# Mutations in a minibinder against an antirestriction protein

The target is an antirestriction protein.

Target sequence: MTVETLEIKVYVANLGKYNEGELVGDWFTLPTDFEEIAKKIGLNEQYEEYAIHDYEAPKGIKISEYSNISKLNEIAEQLETLESYQAEEISYLVATGELDFEEALEKLQNSEYRIFHDCNDMSDVAYEIVEEQGLLNSLPENLRYYFDYEKYGRDLEIEGSFYYVGRGVYVELFN

Starting minibinder sequence: SDDESDEGLTPEEKAAKRKRRTFRKMALKLIRDLEEALEERPDSPHAPFARMVIRILRANLDSKDGLETAVKALAGLKGQ

Predicted structure:
Amino acid sequence: MTVETLEIKVYVANLGKYNEGELVGDWFTLPTDFEEIAKKIGLNEQYEEYAIHDYEAPKGIKISEYSNISKLNEIAEQLETLESYQAEEISYLVATGELDFEEALEKLQNSEYRIFHDCNDMSDVAYEIVEEQGLLNSLPENLRYYFDYEKYGRDLEIEGSFYYVGRGVYVELFN
Amino acid sequence: SDDESDEGLTPEEKAAKRKRRTFRKMALKLIRDLEEALEERPDSPHAPFARMVIRILRANLDSKDGLETAVKALAGLKGQ
Repeated sequence: MTVETLEIKVYVANLGKYNEGELVGDWFTLPTDFEEIAKKIGLNEQYEEYAIHDYEAPKGIKISEYSNISKLNEIAEQLETLESYQAEEISYLVATGELDFEEALEKLQNSEYRIFHDCNDMSDVAYEIVEEQGLLNSLPENLRYYFDYEKYGRDLEIEGSFYYVGRGVYVELFN
Repeated sequence: SDDESDEGLTPEEKAAKRKRRTFRKMALKLIRDLEEALEERPDSPHAPFARMVIRILRANLDSKDGLETAVKALAGLKGQ
């Protein structure tokens, strides 16, 4: 099984040749120096323009026909610094719909988020938050049952920045 | 508000601030739930313990080490 989770691949076409009816282009895995791309697909003073006609990229990275290759190279270099667990967490952050890739990377680098697994609803999230605090474990057992996790979960949902991102995963974004 | 700003805080200070806010919110919800239970059944055999829990939580809502202090105090009750 091919694993392309952290790679940006682009099909870069010589636009001038394309407009003349010639299909000149190739696939490149980024980062790749623009001069190398230009040499490979025949960009020069006569044929200066390129277009991205196809791509493969991680979620949260938007690529268009006119995307700047140098900018994409910067993103690709950032991707190369990520470990597998970081890539997974960025995918969750992007899945919130609140962050693009660069914003998600900033959250990850500053530890300004939290991921909750195996949660069917906000009462499950509330349970994990309460359990982590340790407060209820210090109560007599018979008093623990008075804590209303469902009600606390609703309050968290209203007051906090919690997002369901599928498959039993919630994301909390700090600030 | 400047009191709610994380501007200029270290990561450790931000984490501590979030921990205190989480404790305060959770403690207030627990207090409310216990008070509702006491209103419904003031004669419950659990009522004296519930009132003591409420007192401990209220005393620690805004203290710097409120969670840790409350947990320690509550652990003493659990041993009874």

All structures and binding changes described here come from a computational model's assessment of each variant, not from measurement.

## Leu34 to Val

The first design changes binder Leu34 to Val, and it is predicted to bind more weakly than the starting sequence, our initial baseline. Leu34 sits on helix 1 and leans against the target's Tyr146. Valine is shorter and may not reach that ring, though the variant cannot be placed reliably enough to tell. Leucine stays.

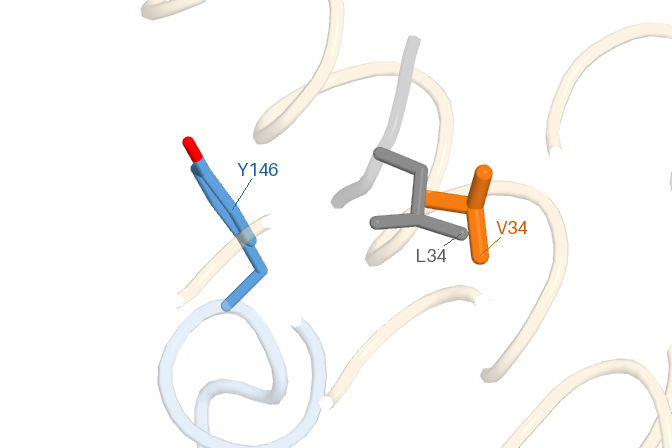
Leu34 (gray) to Val (orange), with the variant superimposed on the earlier pose and target Tyr146 in blue. In every panel, a dashed line is a polar contact in that particular model; the text follows the consensus of the predictions, so the two can differ.

## Met26 to Ile

With Met26 to Ile installed, the design is expected to prove a far superior binder. From helix 1, methionine touches the target's Val130, Gln133, Leu135 and Phe147. Isoleucine trades Leu135 for Tyr152 and keeps the rest, while binder Thr22 loses contact with target Gln133. A compact, branched side chain probably fits this largely hydrophobic patch with less flexibility to give up. Ile26 enters the baseline.

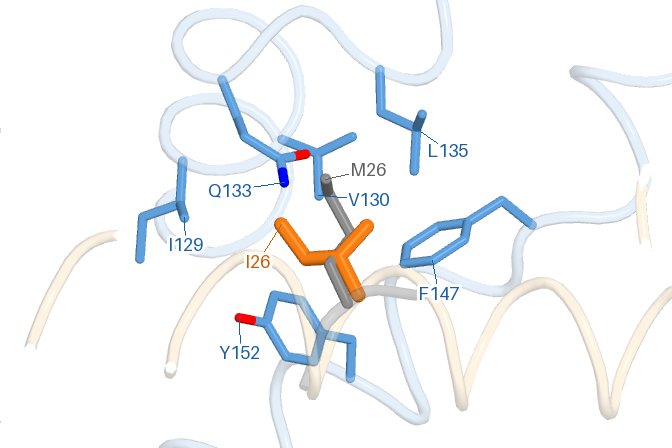
Met26 to Ile among target Ile129, Val130, Gln133, Leu135, Phe147 and Tyr152.

## Leu34 to Ile

For the Leu34 to Ile variant, predicted binding deteriorates sharply. Leucine's contact with target Tyr146 disappears, and isoleucine finds no consistent partner. The binder also shifts, separating its Lys25 from target Glu159 and breaking the hydrogen bond from its His46 to target Asn142. Isoleucine and valine both branch next to the backbone, so leucine's shape seems to matter beyond hydrophobicity alone. The baseline keeps Leu34.

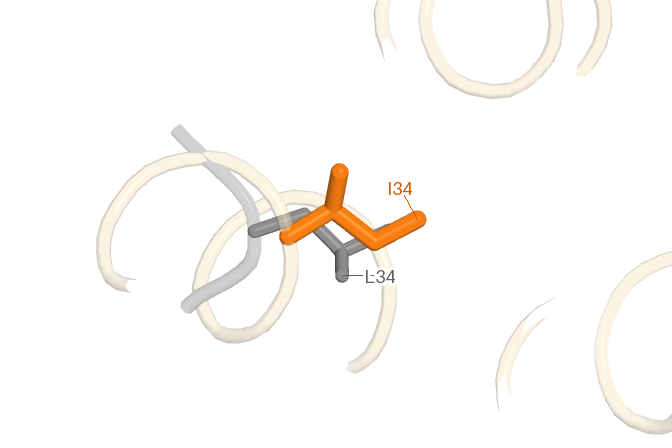
Leu34 to Ile, with the earlier binder superimposed on the new pose.

## His46 to Asp

Changing binder His46 to Asp raises the predicted affinity. On helix 2, histidine lies against target Asn142 and hydrogen bonds to it. Aspartate preserves that bond, adds another to target Tyr146, and nestles against both that tyrosine and Leu143. The short carboxylate appears well suited to linking these polar groups, even though binder Lys25 and Phe49 lose contact with target Glu159 and Leu143, respectively. Asp46 joins Ile26 in the baseline.

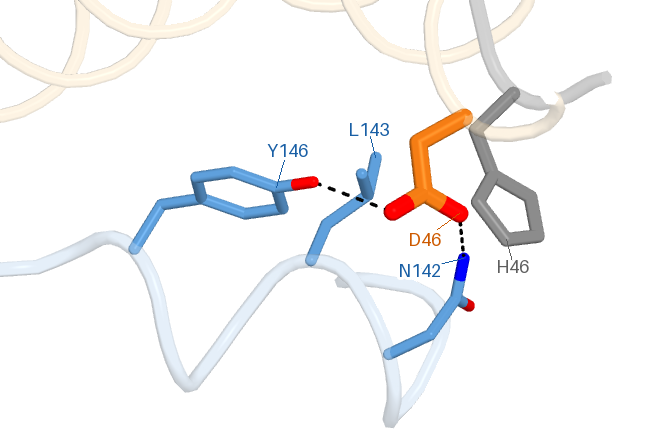
His46 to Asp beside target Asn142, Leu143 and Tyr146.

## Asp33 to Lys

This design takes binder Asp33 to Lys and is computed to bind far more weakly than the baseline. Asp33, on helix 1, hydrogen bonds to the backbone of target Asp148. Lysine cannot accept such a bond, and its positive charge may be unwelcome near target Lys151. That is an inference from the baseline, since the variant's placement is uncertain. Aspartate stays.

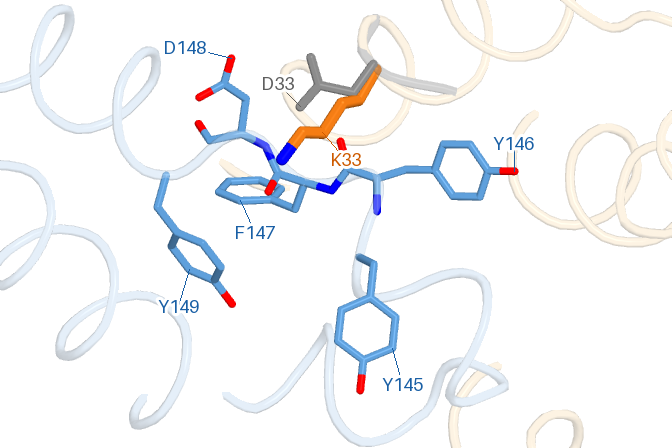
Asp33 to Lys, superimposed on the earlier pose, with target Tyr145, Tyr146, Phe147, Asp148 and Tyr149.

## Asp46 to Phe

With Asp46 to Phe in place, the model predicts a much poorer binder. Phenylalanine cannot reproduce the hydrogen bonds to target Asn142 and Tyr146, and it makes no lasting contact as the binder adopts another pose. Taken with histidine, this suggests the position prefers a small polar group to a ring. Asp46 is retained.

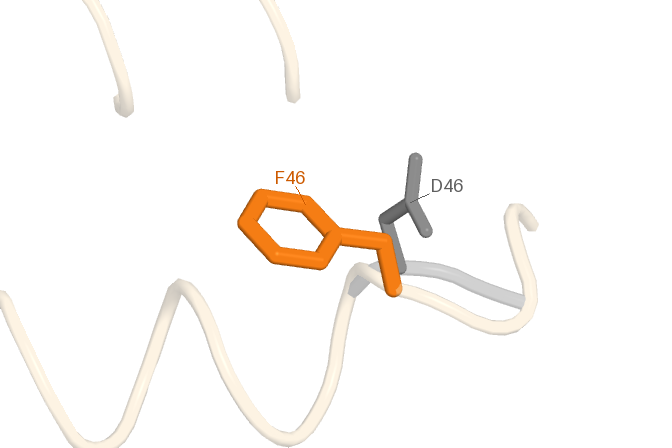
Asp46 to Phe, with the earlier binder overlaid on the new pose.

## Leu74 to Arg

For the Leu74 to Arg variant, modelled binding falls steeply. Leu74 on helix 3 rests against target Ser138 and Leu139. With arginine, the binder sits differently and the new side chain only grazes target Tyr18 and Asn19. The original site probably cannot accommodate a long, charged group against Leu139, and the mutation is dropped.

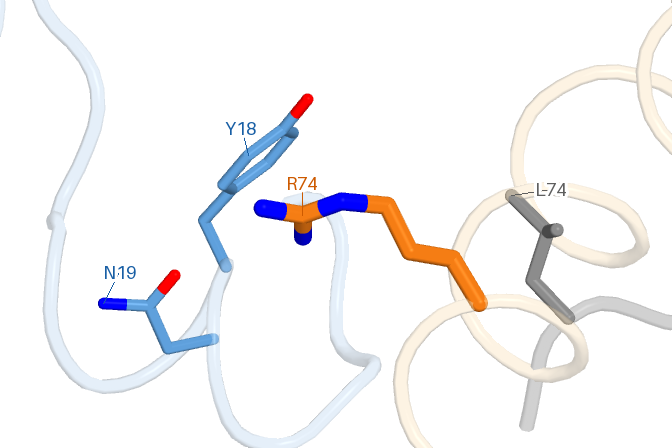
Leu74 to Arg near target Tyr18 and Asn19, with the earlier binder overlaid on the new pose.

## Ala50 to Val

Mutating binder Ala50 to Val lowers the predicted affinity. On helix 2, alanine just brushes target Leu143, whereas valine makes full contact, and binder Phe49 now reaches it too. However, binder Asp46 loses its contacts with Leu143 and Tyr146, including the hydrogen bond to the tyrosine. The added bulk seems to displace a more valuable interaction, so alanine stays.

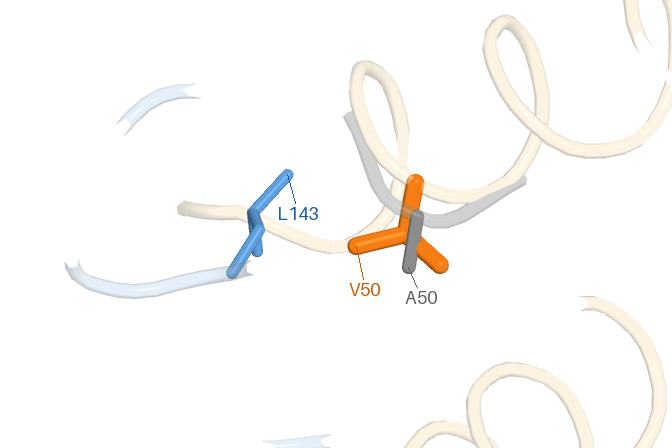
Ala50 to Val next to target Leu143.

## Lys14 to Arg

Next is binder Lys14 to Arg, predicted to bind about as strongly as the baseline. This helix 1 lysine only skims target Glu112 and Asn175, while arginine forms a salt bridge with Glu112. An ion pair at the rim may be worth little in competition with water. The baseline keeps lysine.

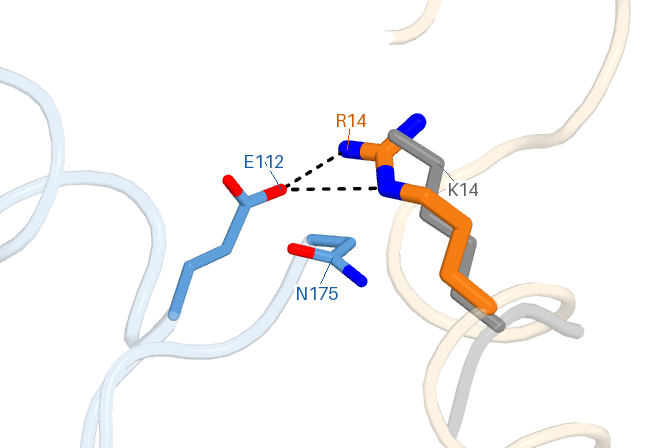
Lys14 to Arg with target Glu112 and Asn175.

## Ile26 to Met

With Ile26 to Met restoring the original residue, the design is expected to be a far inferior binder. Methionine again contacts target Leu135 instead of Tyr152, and binder Lys29 loses Tyr152 as well. Binder Thr22 and Leu74 gain contacts with target Gln133 and Leu135, respectively, apparently without compensating. The preference for isoleucine thus holds alongside Asp46, plausibly because it engages Tyr152. Ile26 remains.

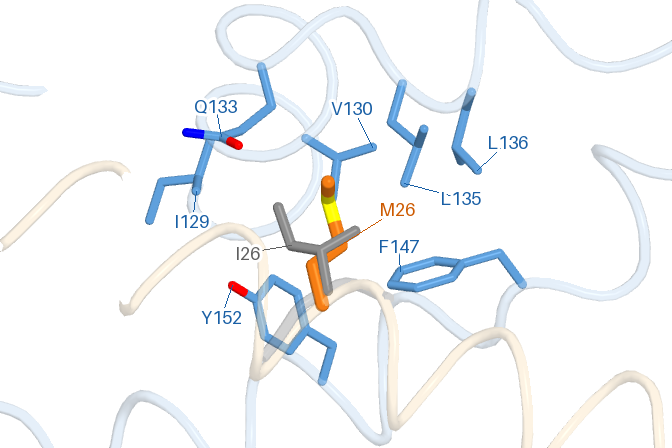
Ile26 to Met amid target residues including Val130, Gln133, Leu135, Phe147 and Tyr152.

## Arg18 to Gly

For the Arg18 to Gly variant, binding is predicted to weaken. Arg18 lies against target Phe174, and glycine has no side chain to replace that contact. Glycine may also loosen helix 1, and this design cannot separate the two effects. Arginine is kept.

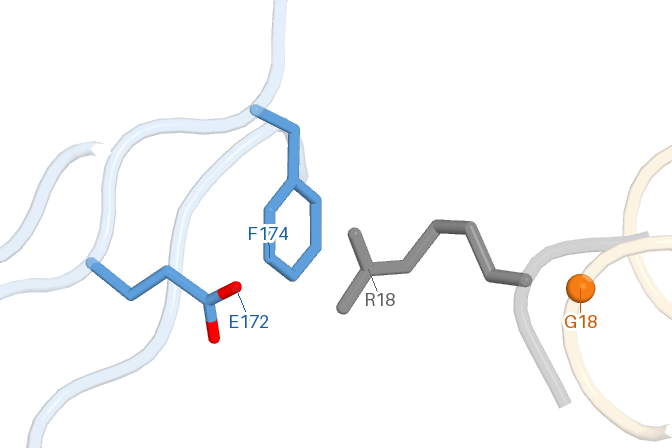
Arg18 to Gly opposite target Glu172 and Phe174.

## Lys78 to Arg

Switching binder Lys78 to Arg leaves the computed affinity essentially unchanged. From helix 3, either residue hydrogen bonds to the backbone of target Asn137 and touches Ser138 and Leu139. Arginine also reaches target Pro140, but still places a positive charge near target Arg144. The two seem to do much the same job, and lysine stays.

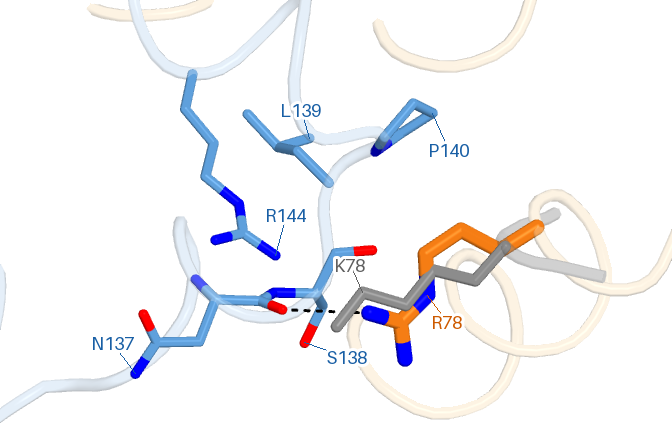
Lys78 to Arg with target Asn137, Ser138, Leu139, Pro140 and Arg144.

## Lys29 to Ala

The design carrying Lys29 to Ala is predicted to bind more strongly than the baseline. On helix 1, lysine contacts target Phe147, Lys151 and Tyr152, whereas alanine keeps only the aromatic partners. Binder Lys25 now settles against target Tyr152 and Glu159, and binder Arg32 against Lys151. Trimming the side chain may relieve crowding and remove some repulsion from Lys151. Ala29 joins Ile26 and Asp46 in the baseline.

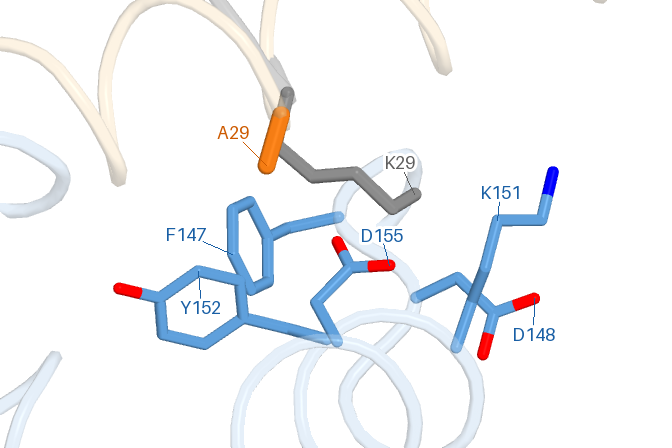
Lys29 to Ala facing target Phe147, Asp148, Lys151, Tyr152 and Asp155.

## Lys17 to Arg

With Lys17 to Arg installed, the model predicts a roughly equivalent binder. Neither side chain engages the target consistently from this helix 1 position, and the charge is conserved, so there is little reason for a difference. The mutation is not carried forward.

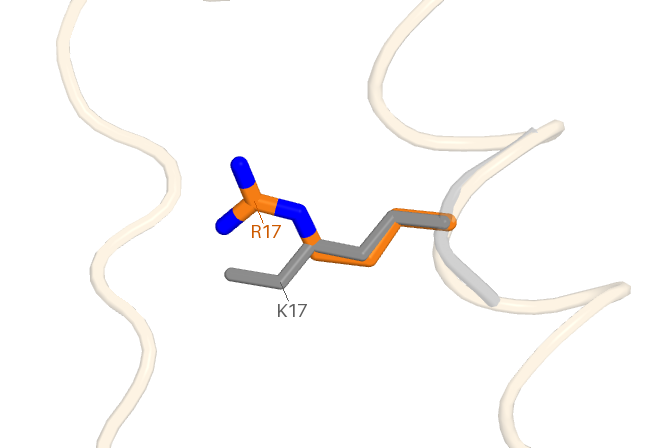
Lys17 to Arg, with no target residue near enough to show.

## Arg32 to Glu

For the Arg32 to Glu variant, predicted binding holds about level. Arg32 on helix 1 forms a salt bridge with target Asp155 but lies against the like-charged Lys151. Glutamate pairs with Lys151 instead, while binder Lys25 loses contact with target Glu159 and Ile26 with target Phe147. This surface offers a partner for either charge, which may explain the tie. Arg32 stays.

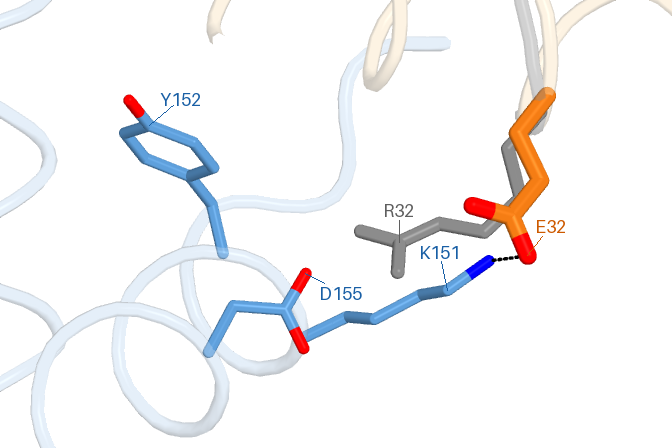
Arg32 to Glu beside target Lys151, Tyr152 and Asp155.

## Ser44 to Ile

Changing binder Ser44 to Ile keeps the modelled affinity about the same. This loop serine scarcely reaches target Tyr146. Isoleucine sits against the ring, but binder Asp46 loses both its contact and its hydrogen bond there. One interaction appears to substitute for another, and the baseline keeps serine.

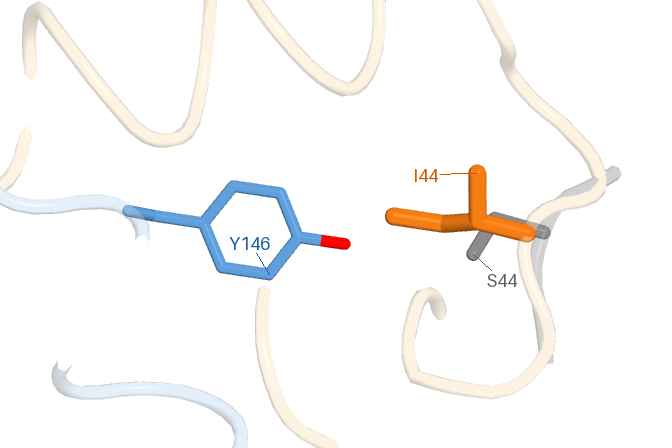
Ser44 to Ile next to target Tyr146.

## Pro48 to Asp

The Pro48 to Asp design is expected to bind about as strongly as the baseline. Neither residue holds a contact with the target from this spot on helix 2, which probably explains why such different chemistry is tolerated. Proline stays.

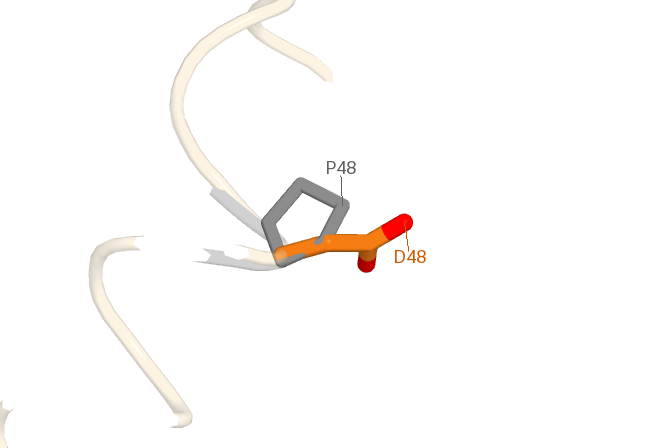
Pro48 to Asp, with no target residue close enough to draw.

## The resulting design: Met26 to Ile, Lys29 to Ala and His46 to Asp

The highest-ranked design carries these three mutations. It is predicted to bind far better than the start, with a confidently modelled interface.

Final sequence: SDDESDEGLTPEEKAAKRKRRTFRKIALALIRDLEEALEERPDSPDAPFARMVIRILRANLDSKDGLETAVKALAGLKGQ

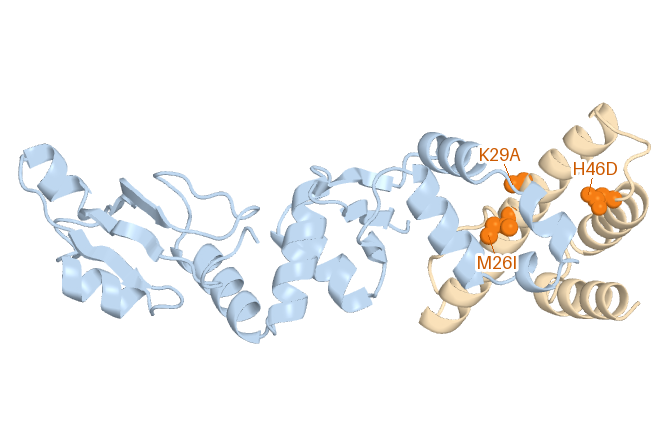
The whole complex, with the target in pale blue, the binder in pale orange, and Ile26, Ala29 and Asp46 as orange spheres.

## What this target wants from a binder

The predictions favor a closely fitted hydrophobic center. On binder helix 1, that means isoleucine at 26 and a small alanine at 29 against target Phe147 and Tyr152, with leucine at 34 against Tyr146. Binder Leu74 covers target Ser138 and Leu139. The binder's Phe23, Leu30, Val53, Leu57 and Leu67 add contacts around target Leu135 and Leu139, though no mutation tests them.

Around that center, the model prefers short hydrogen bond acceptors: binder Asp33 for the backbone of target Asp148, and binder Asp46 for target Asn142 and Tyr146. It also favors keeping binder Arg18 against target Phe174. Binder positions 14, 17, 32, 44, 48 and 78 tolerate the substitutions tried.

The predictions argue against methionine at 26, valine or isoleucine at 34, a positive charge at 33 or 74, phenylalanine at 46 and glycine at 18. Extra hydrophobic bulk at 44 or 50 brings no predicted gain, and at 50 a loss, probably because it comes at the expense of Asp46.